# Tuning a nanobody against a Chitinophaga Fe-S metabolism protein

A lone arginine rises from a strand in a site built mostly of helices, with tyrosines and histidines for company. The site belongs to the target, an Fe-S metabolism associated domain-containing protein from Chitinophaga, of which the sequence below may be just one domain. The binder is a nanobody.

Target sequence: MSINEVQDKLIEDVMHLEDEESRQQYIDNIAKSLPLMEDKYKHEHYQVQGWISDIWVRAVYIKEKVWFTAASSDKATNGLLAMFSRVLSGNHPKDIADADIYFMNEISGLFQPFLTLQWPLILRKMKSQAVAYQIQLLQAL

Starting nanobody: QVQLVESGGGLVQAGGSLRLSCAASGFTVSFSDMAWYRQAPGKEREWVAAIDALDDEPKYADSVKGRFTISRDNAKNTVYLQMNSLKPEDTAVYYCYVERLGEYWGQGTQVTVSA

Every structure and every verdict on binding here comes from computation, not from experiment. Residues are numbered sequentially along each chain, with no antibody numbering scheme. Mutations are always in the binder, and each mutant is built on and compared with the best design so far, called the reference.

In the starting model, the binder's CDR3 reaches the target's arginine, R58, along with Y61 and the helix bearing Y133, Q136 and L137. Binder CDR1, CDR2 and framework residues cover the target stretch from K40 to H45.

## 1. D33N and G102S

With D33N and G102S, computed binding goes down sharply. In the reference, D33 of CDR1 rests against target H45, while G102 of CDR3 only grazes target Y61. The mutant has no reliable pose, so its contacts are unknown. Asparagine removes a charge beside the histidine, and serine restricts a backbone that glycine leaves flexible, but either could be responsible. The starting design remains the reference.

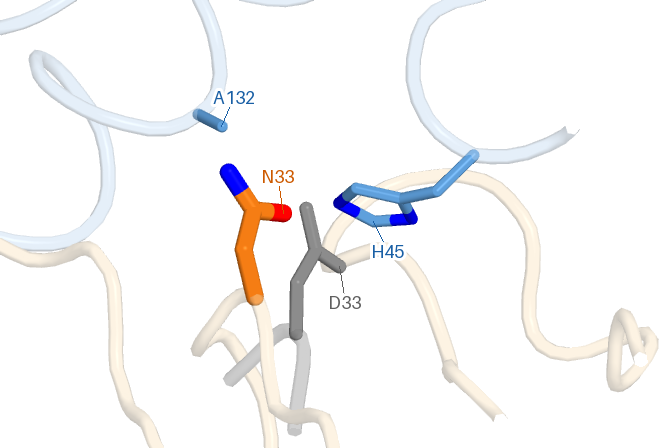
D33N near target H45 and A132, with the old side chain in gray, the new one in orange and target residues in blue. Each close-up shows one of several predicted models, with close polar atoms joined by dashes; the discussion ignores those that don't recur across predictions.

## 2. R100K and L101Y

The CDR3 pair R100K and L101Y makes a much poorer predicted binder. Both original residues lie against target Q136, and L101 also nestles against target Y61 and L137 while its backbone hydrogen-bonds to Q136. The mutant cannot be placed with confidence. Lysine keeps the charge of arginine, whereas tyrosine is bulkier and more polar than leucine and may fit this patch badly. That suspicion is not tested separately, and neither mutation is kept.

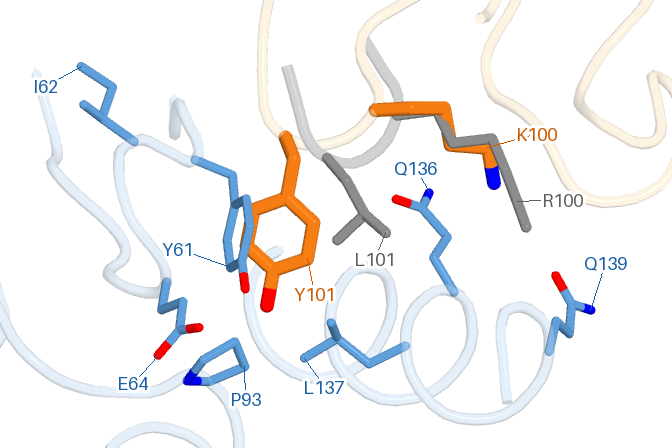
L101Y and R100K, with the mutant laid onto the reference pose, near target residues including Y61, Q136 and L137.

## 3. S32T and D33S

The modelled interface improves with S32T and D33S in CDR1. Binder S32 has no lasting contact, and its threonine replacement brushes target Q136. The smaller, uncharged S33 meets target H45 more lightly than aspartate does.

The larger shifts are elsewhere. Binder E99 leaves target Y133 to pack against and hydrogen-bond with target Y46, and its backbone gains a hydrogen bond to target Q136. Binder D52 loses its hydrogen bond to target H45. The pair may let the loops settle differently, though the credit cannot be divided. This mutant becomes the reference.

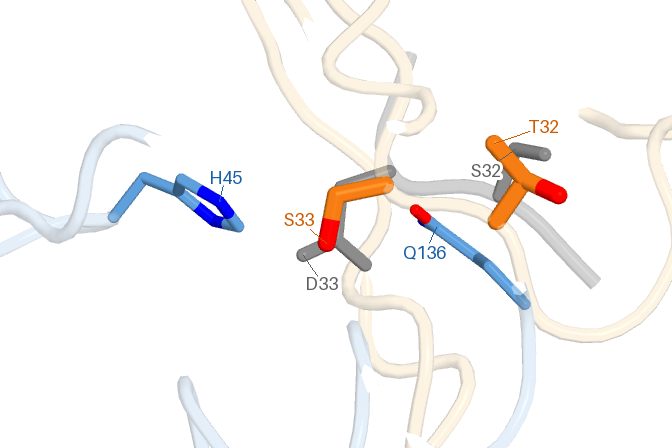
D33S and S32T beside target H45 and Q136.

## 4. D56G

D56G, in CDR2, sends computed binding up by a large margin. Neither the aspartate nor the glycine holds a steady contact with the target. The new contacts appear in CDR1, where S30 hydrogen-bonds to target Q139, and F31 packs against target I135 and makes a backbone hydrogen bond to target Q136.

The effect therefore looks indirect. Glycine permits turns that other residues resist, and here it also removes a charge from an acidic run in the binder. Either change might help the neighbouring loops sit against the target helix. D56G is carried forward.

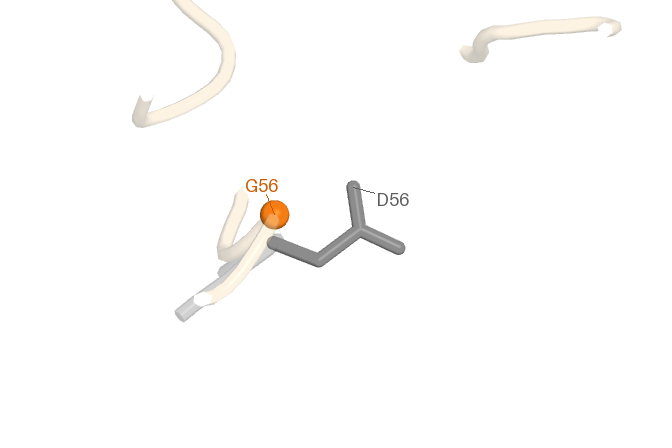
D56G, with no target residue close enough to draw.

## 5. Y97K

Y97K is predicted to be deleterious. The tyrosine, at the base of CDR3, hydrogen-bonds to target R58. Lysine finds a hydrogen bond to target Y46, but puts a positive charge close to that arginine. Binder E103 gains a hydrogen bond to target Y41, while framework Y37 loses its packing against target K40 and Y41, and framework W105 loses its packing against K40. Charge repulsion and a loosened framework contact are plausible causes, and the reference keeps Y97.

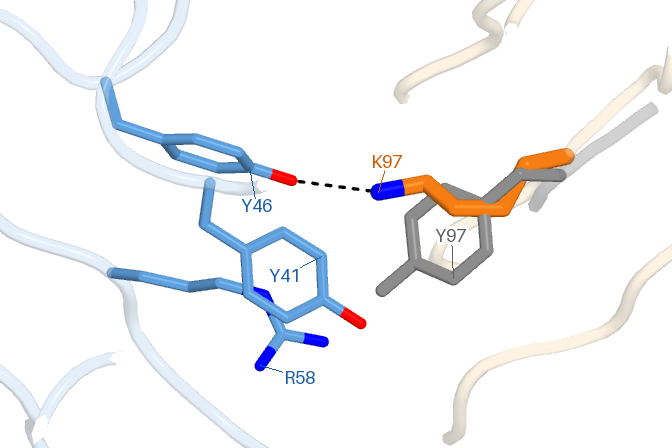
Y97K among target Y41, Y46 and R58.

## 6. S30T and L54S

Together, S30T and L54S are expected to hurt. Binder S30 hydrogen-bonds to target Q139, and L54 of CDR2 lies across target S128, V131 and A132. Neither replacement stays in touch with the target. Binder F31 also loses its hold on target I135 and Q136, and binder S33 loses a hydrogen bond that it makes to target H45 in the reference.

New packing between binder R45 and target K40 does not appear to compensate. Serine is probably too small and polar to cover the leucine's largely nonpolar patch, although S30T may share the blame. Both mutations are dropped.

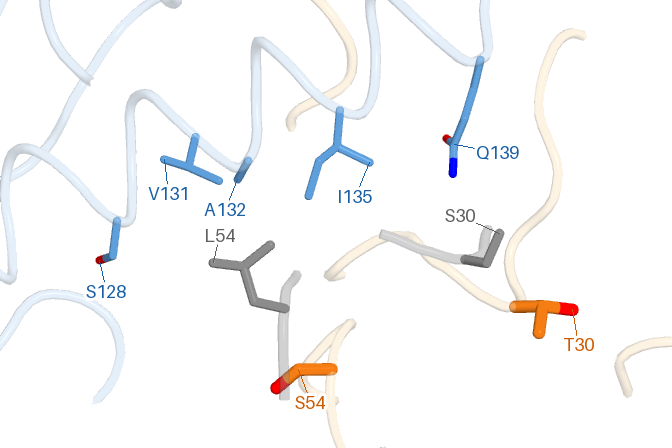
L54S and S30T along the target helix bearing S128, V131, A132, I135 and Q139.

## 7. M34N

M34N is predicted to be neutral. This CDR1 position makes no steady target contact as either methionine or asparagine. A salt bridge appears between binder K59 and target E44, without a clear overall benefit. The reference retains its methionine.

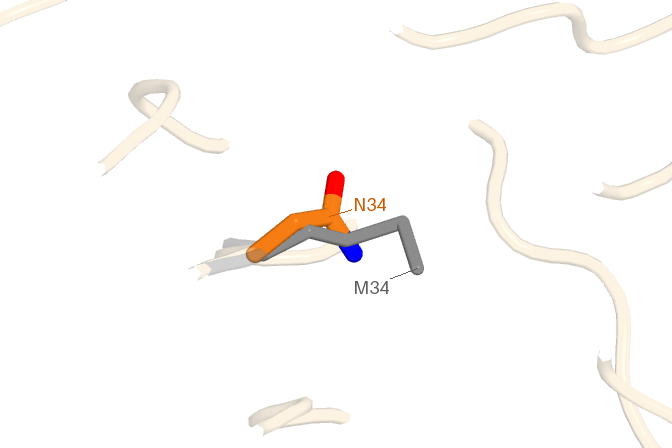
M34N, with no target residue within drawing range.

## 8. F31Y, D52N and E103L

When F31Y, D52N and E103L are combined, the modelled interface deteriorates severely. In the reference, F31 engages target I135 and Q136, D52 lightly touches target H45, and E103 forms a salt bridge with target R58 while resting on target V60. No dependable pose emerges for the mutant. Leucine cannot pair with the arginine's charge, which is an obvious possible cost, but the added hydroxyl at 31 and the lost charge at 52 could also matter. The reference stands.

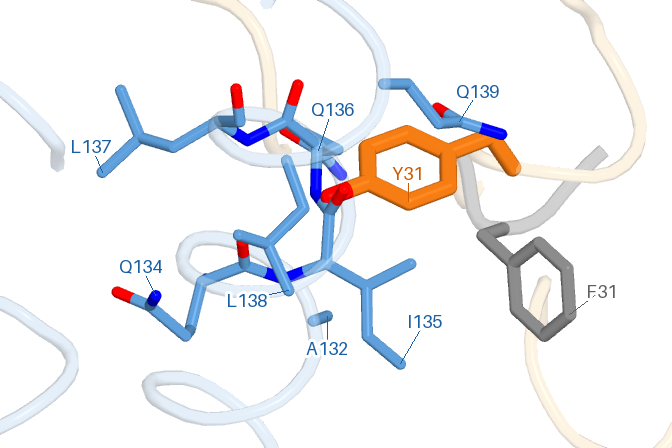
F31Y, with the mutant laid onto the reference pose, near target residues including I135, Q136 and Q139.

## 9. D52Y and Y97I

Computed binding falls steeply for D52Y with Y97I. The first puts a large ring where a small aspartate skims target H45. The second removes the side chain that hydrogen-bonds to target R58, and isoleucine offers no polar group in its place. Crowding and a lost hydrogen bond are both reasonable guesses, but the mutant's pose is too uncertain to check them. Neither mutation is adopted.

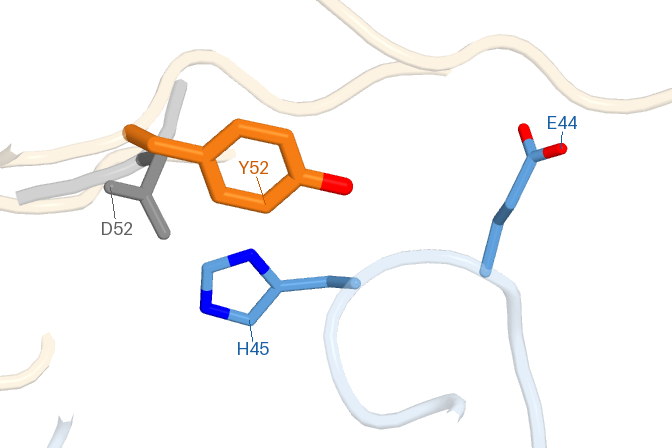
D52Y next to target E44 and H45.

## 10. D52S and L101P

The mutant carrying D52S and L101P is a far poorer predicted binder. Serine at 52 grazes target H45 much as aspartate does. Proline at 101 keeps the packing against target Y61, Q136 and L137 and adds Y133, but the backbone hydrogen bond to Q136 disappears. Proline has no amide hydrogen and stiffens the loop, which could explain that loss.

Elsewhere, binder F31 gains packing with target Q139, T32 with target Q136, and E99 a hydrogen bond to target H45. Binder S30 and S33 lose their hydrogen bonds to target Q139 and H45 respectively, and L54 slips off target S128. New contacts evidently need not mean a better interface, and the reference is unchanged.

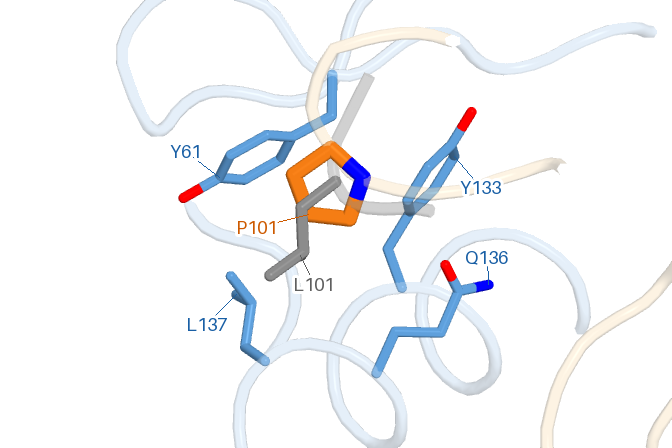
L101P against target Y61, Y133, Q136 and L137.

## 11. Y97H and E103D

Y97H and E103D leave computed binding about level. Histidine gives up the hydrogen bond to target R58 and only brushes that residue and target Y41 and Y46. The shorter D103 no longer packs against target V60, but preserves the salt bridge to R58. Binder E44 also comes near the like-charged target D39.

The tyrosine's hydrogen bond thus seems dispensable here, perhaps because the salt bridge survives and histidine, unlike lysine, is usually uncharged. With no gain, the reference stays.

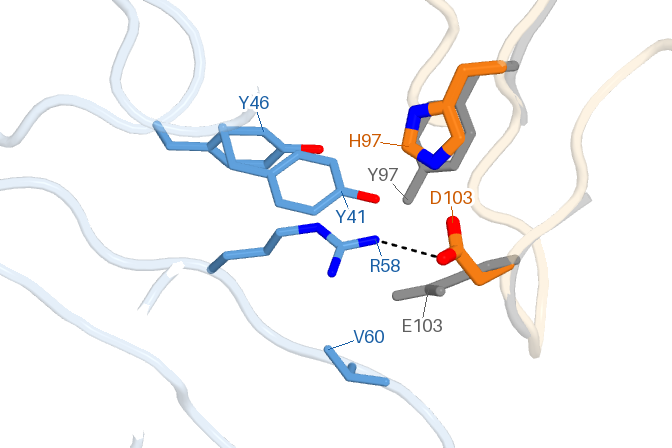
E103D and Y97H around target Y41, Y46, R58 and V60.

## 12. S30K, T32S and L101R

The combination S30K, T32S and L101R is expected to hurt badly. It replaces the serine bonded to target Q139, trims the threonine near target Q136, and puts a long, charged side chain on the greasy patch at target Y61 and L137. The mutant finds no trustworthy pose. Arginine may suit that patch poorly, as tyrosine and proline may, though each comes with other mutations. All three changes are discarded.

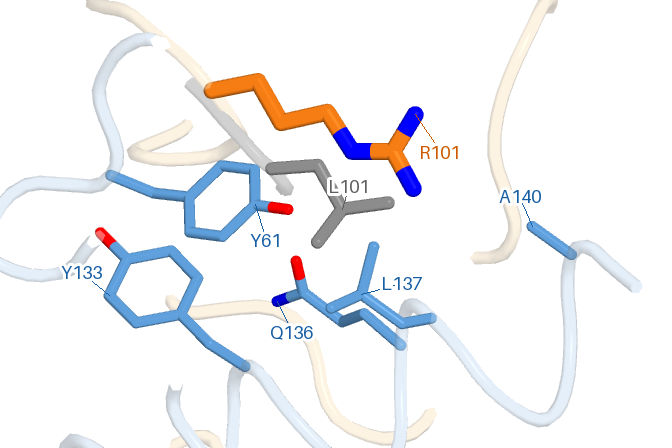
L101R near target Y61, Y133, Q136, L137 and A140.

## 13. K59H and E99Y

A large drop in computed binding follows K59H and E99Y. In the reference, K59 of CDR2 leans on target E44, while E99 packs against and hydrogen-bonds to target Y46 and forms a salt bridge with target R58. Tyrosine at 99 removes that negative charge and adds bulk. This is a plausible cause, but the mutant's placement is unreliable and K59H cannot be ruled out. The reference holds.

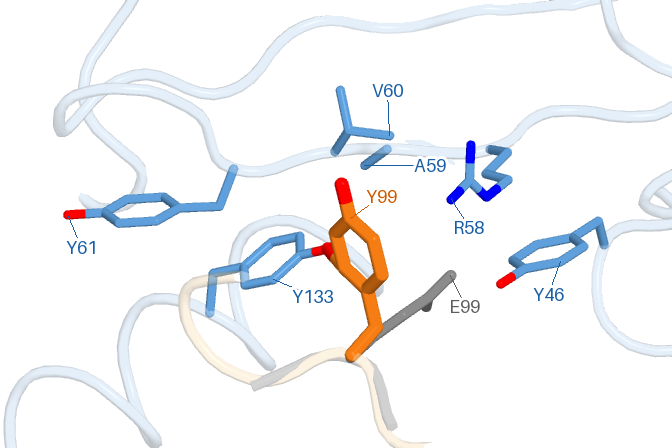
E99Y near target residues including Y46, R58 and Y133.

## 14. V29I, K59Y and E99D

V29I, K59Y and E99D are jointly predicted to be beneficial. Position 29 has no steady target contact before or after. Tyrosine at 59 keeps the packing against target E44 and extends it to H45, as a broad ring can. The shorter D99 leaves target Y46 and R58 to pack against and hydrogen-bond with target Y133.

Binder D52 regains its hydrogen bond to target H45, and L101 adds packing against target Y133. Binder S33 loses its bond to H45, and W47 its contact with target E44. A closer fit around H45 and Y133 may outweigh the lost salt bridge. All three mutations enter the reference.

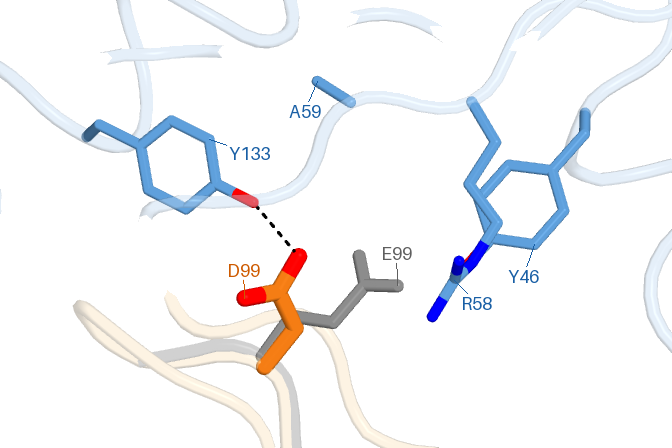
E99D among target Y46, R58, A59 and Y133.

## 15. D55G, Y59K and D99E

With D55G, Y59K and D99E, the modelled interface deteriorates greatly. Position 55 has no stable target contact in either form. Of its neighbours on the target, K59 now packs only against E44. Binder E99 returns to target Y46 and R58, with a backbone hydrogen bond to target Q136.

Binder D52 swaps its hydrogen bond to target H45 for packing, and L101 loses target Y133, while the S33 and W47 contacts return. The result supports keeping Y59 and D99, but the fall exceeds the previous gain, so D55G may contribute through the shape of CDR2. This mutant is set aside.

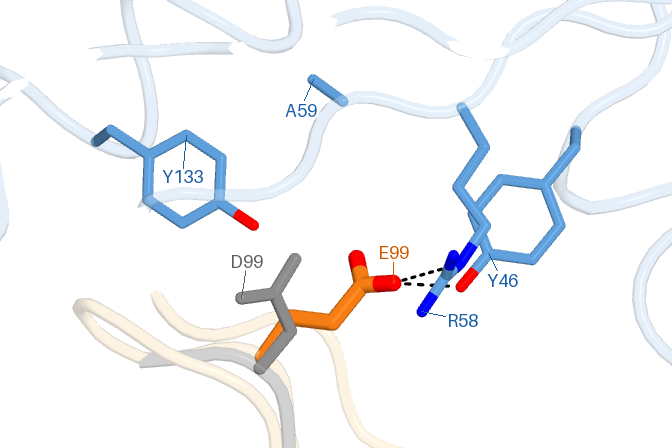
D99E among target Y46, R58, A59 and Y133.

## 16. I51V

I51V makes no appreciable difference to computed binding. Isoleucine and valine both make only glancing contact with target H45, so the missing carbon in this CDR2 residue probably matters little. The reference keeps I51.

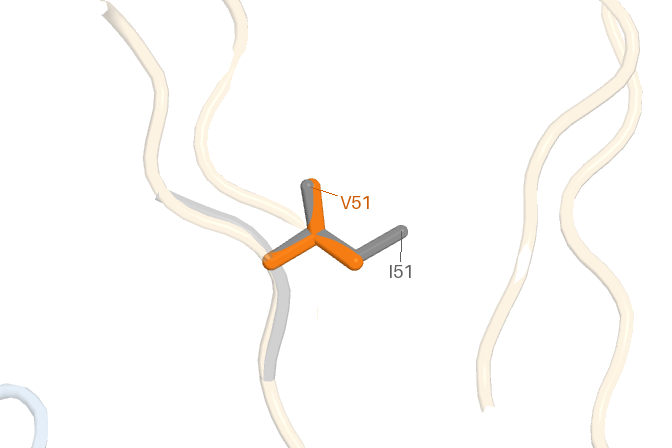
I51V, with no target residue near enough to be shown.

## What this target wants from a binder

The best design is mutant 14, which carries V29I, S32T, D33S, D56G, K59Y and E99D. It is a far better predicted binder than the starting nanobody, and its interface is modelled with confidence.

Final nanobody: QVQLVESGGGLVQAGGSLRLSCAASGFTISFTSMAWYRQAPGKEREWVAAIDALDGEPYYADSVKGRFTISRDNAKNTVYLQMNSLKPEDTAVYYCYVDRLGEYWGQGTQVTVSA

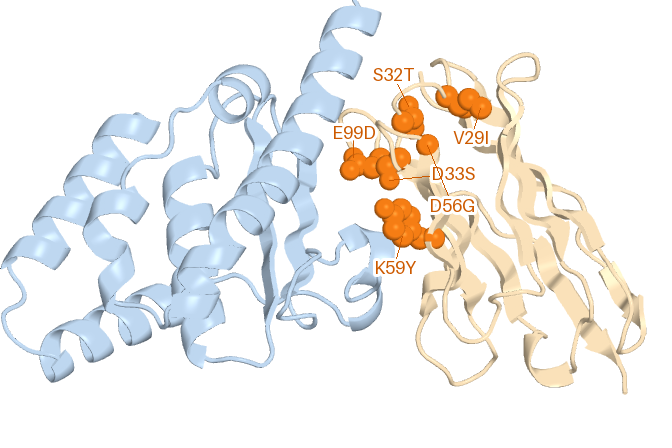
The final complex, with the target in pale blue, the binder in pale orange and the side chains that differ from the start as orange spheres.

Along the target helix from S128 to Q139, the predictions favor nonpolar packing edged with hydrogen bonds. Binder L54 covers target S128, V131 and A132, F31 covers target I135, and L101 lies against target Y133, Q136, L137 and nearby Y61. The backbones of F31 and L101 bond to target Q136, while the short, polar S30 and D99 bond to target Q139 and Y133 respectively.

At target R58, the predictions favor an acid at binder position 103 and an uncharged, polar ring at 97. Around target E44 and H45, the favored design uses aspartate at 52 and tyrosine at 59, with framework K65 forming a salt bridge to E44. Framework Y37, W47 and W105 supply aromatic packing across target K40, Y41 and H43. Away from the contacts, glycine at binder position 56 gives the clearest predicted gain from a single mutation.

The predictions disfavor a positive charge at binder position 97, beside target R58. They also caution against replacing D52 or L101, shrinking L54, or removing the acids at 99 and 103, although those warnings all come from mutants with several changes.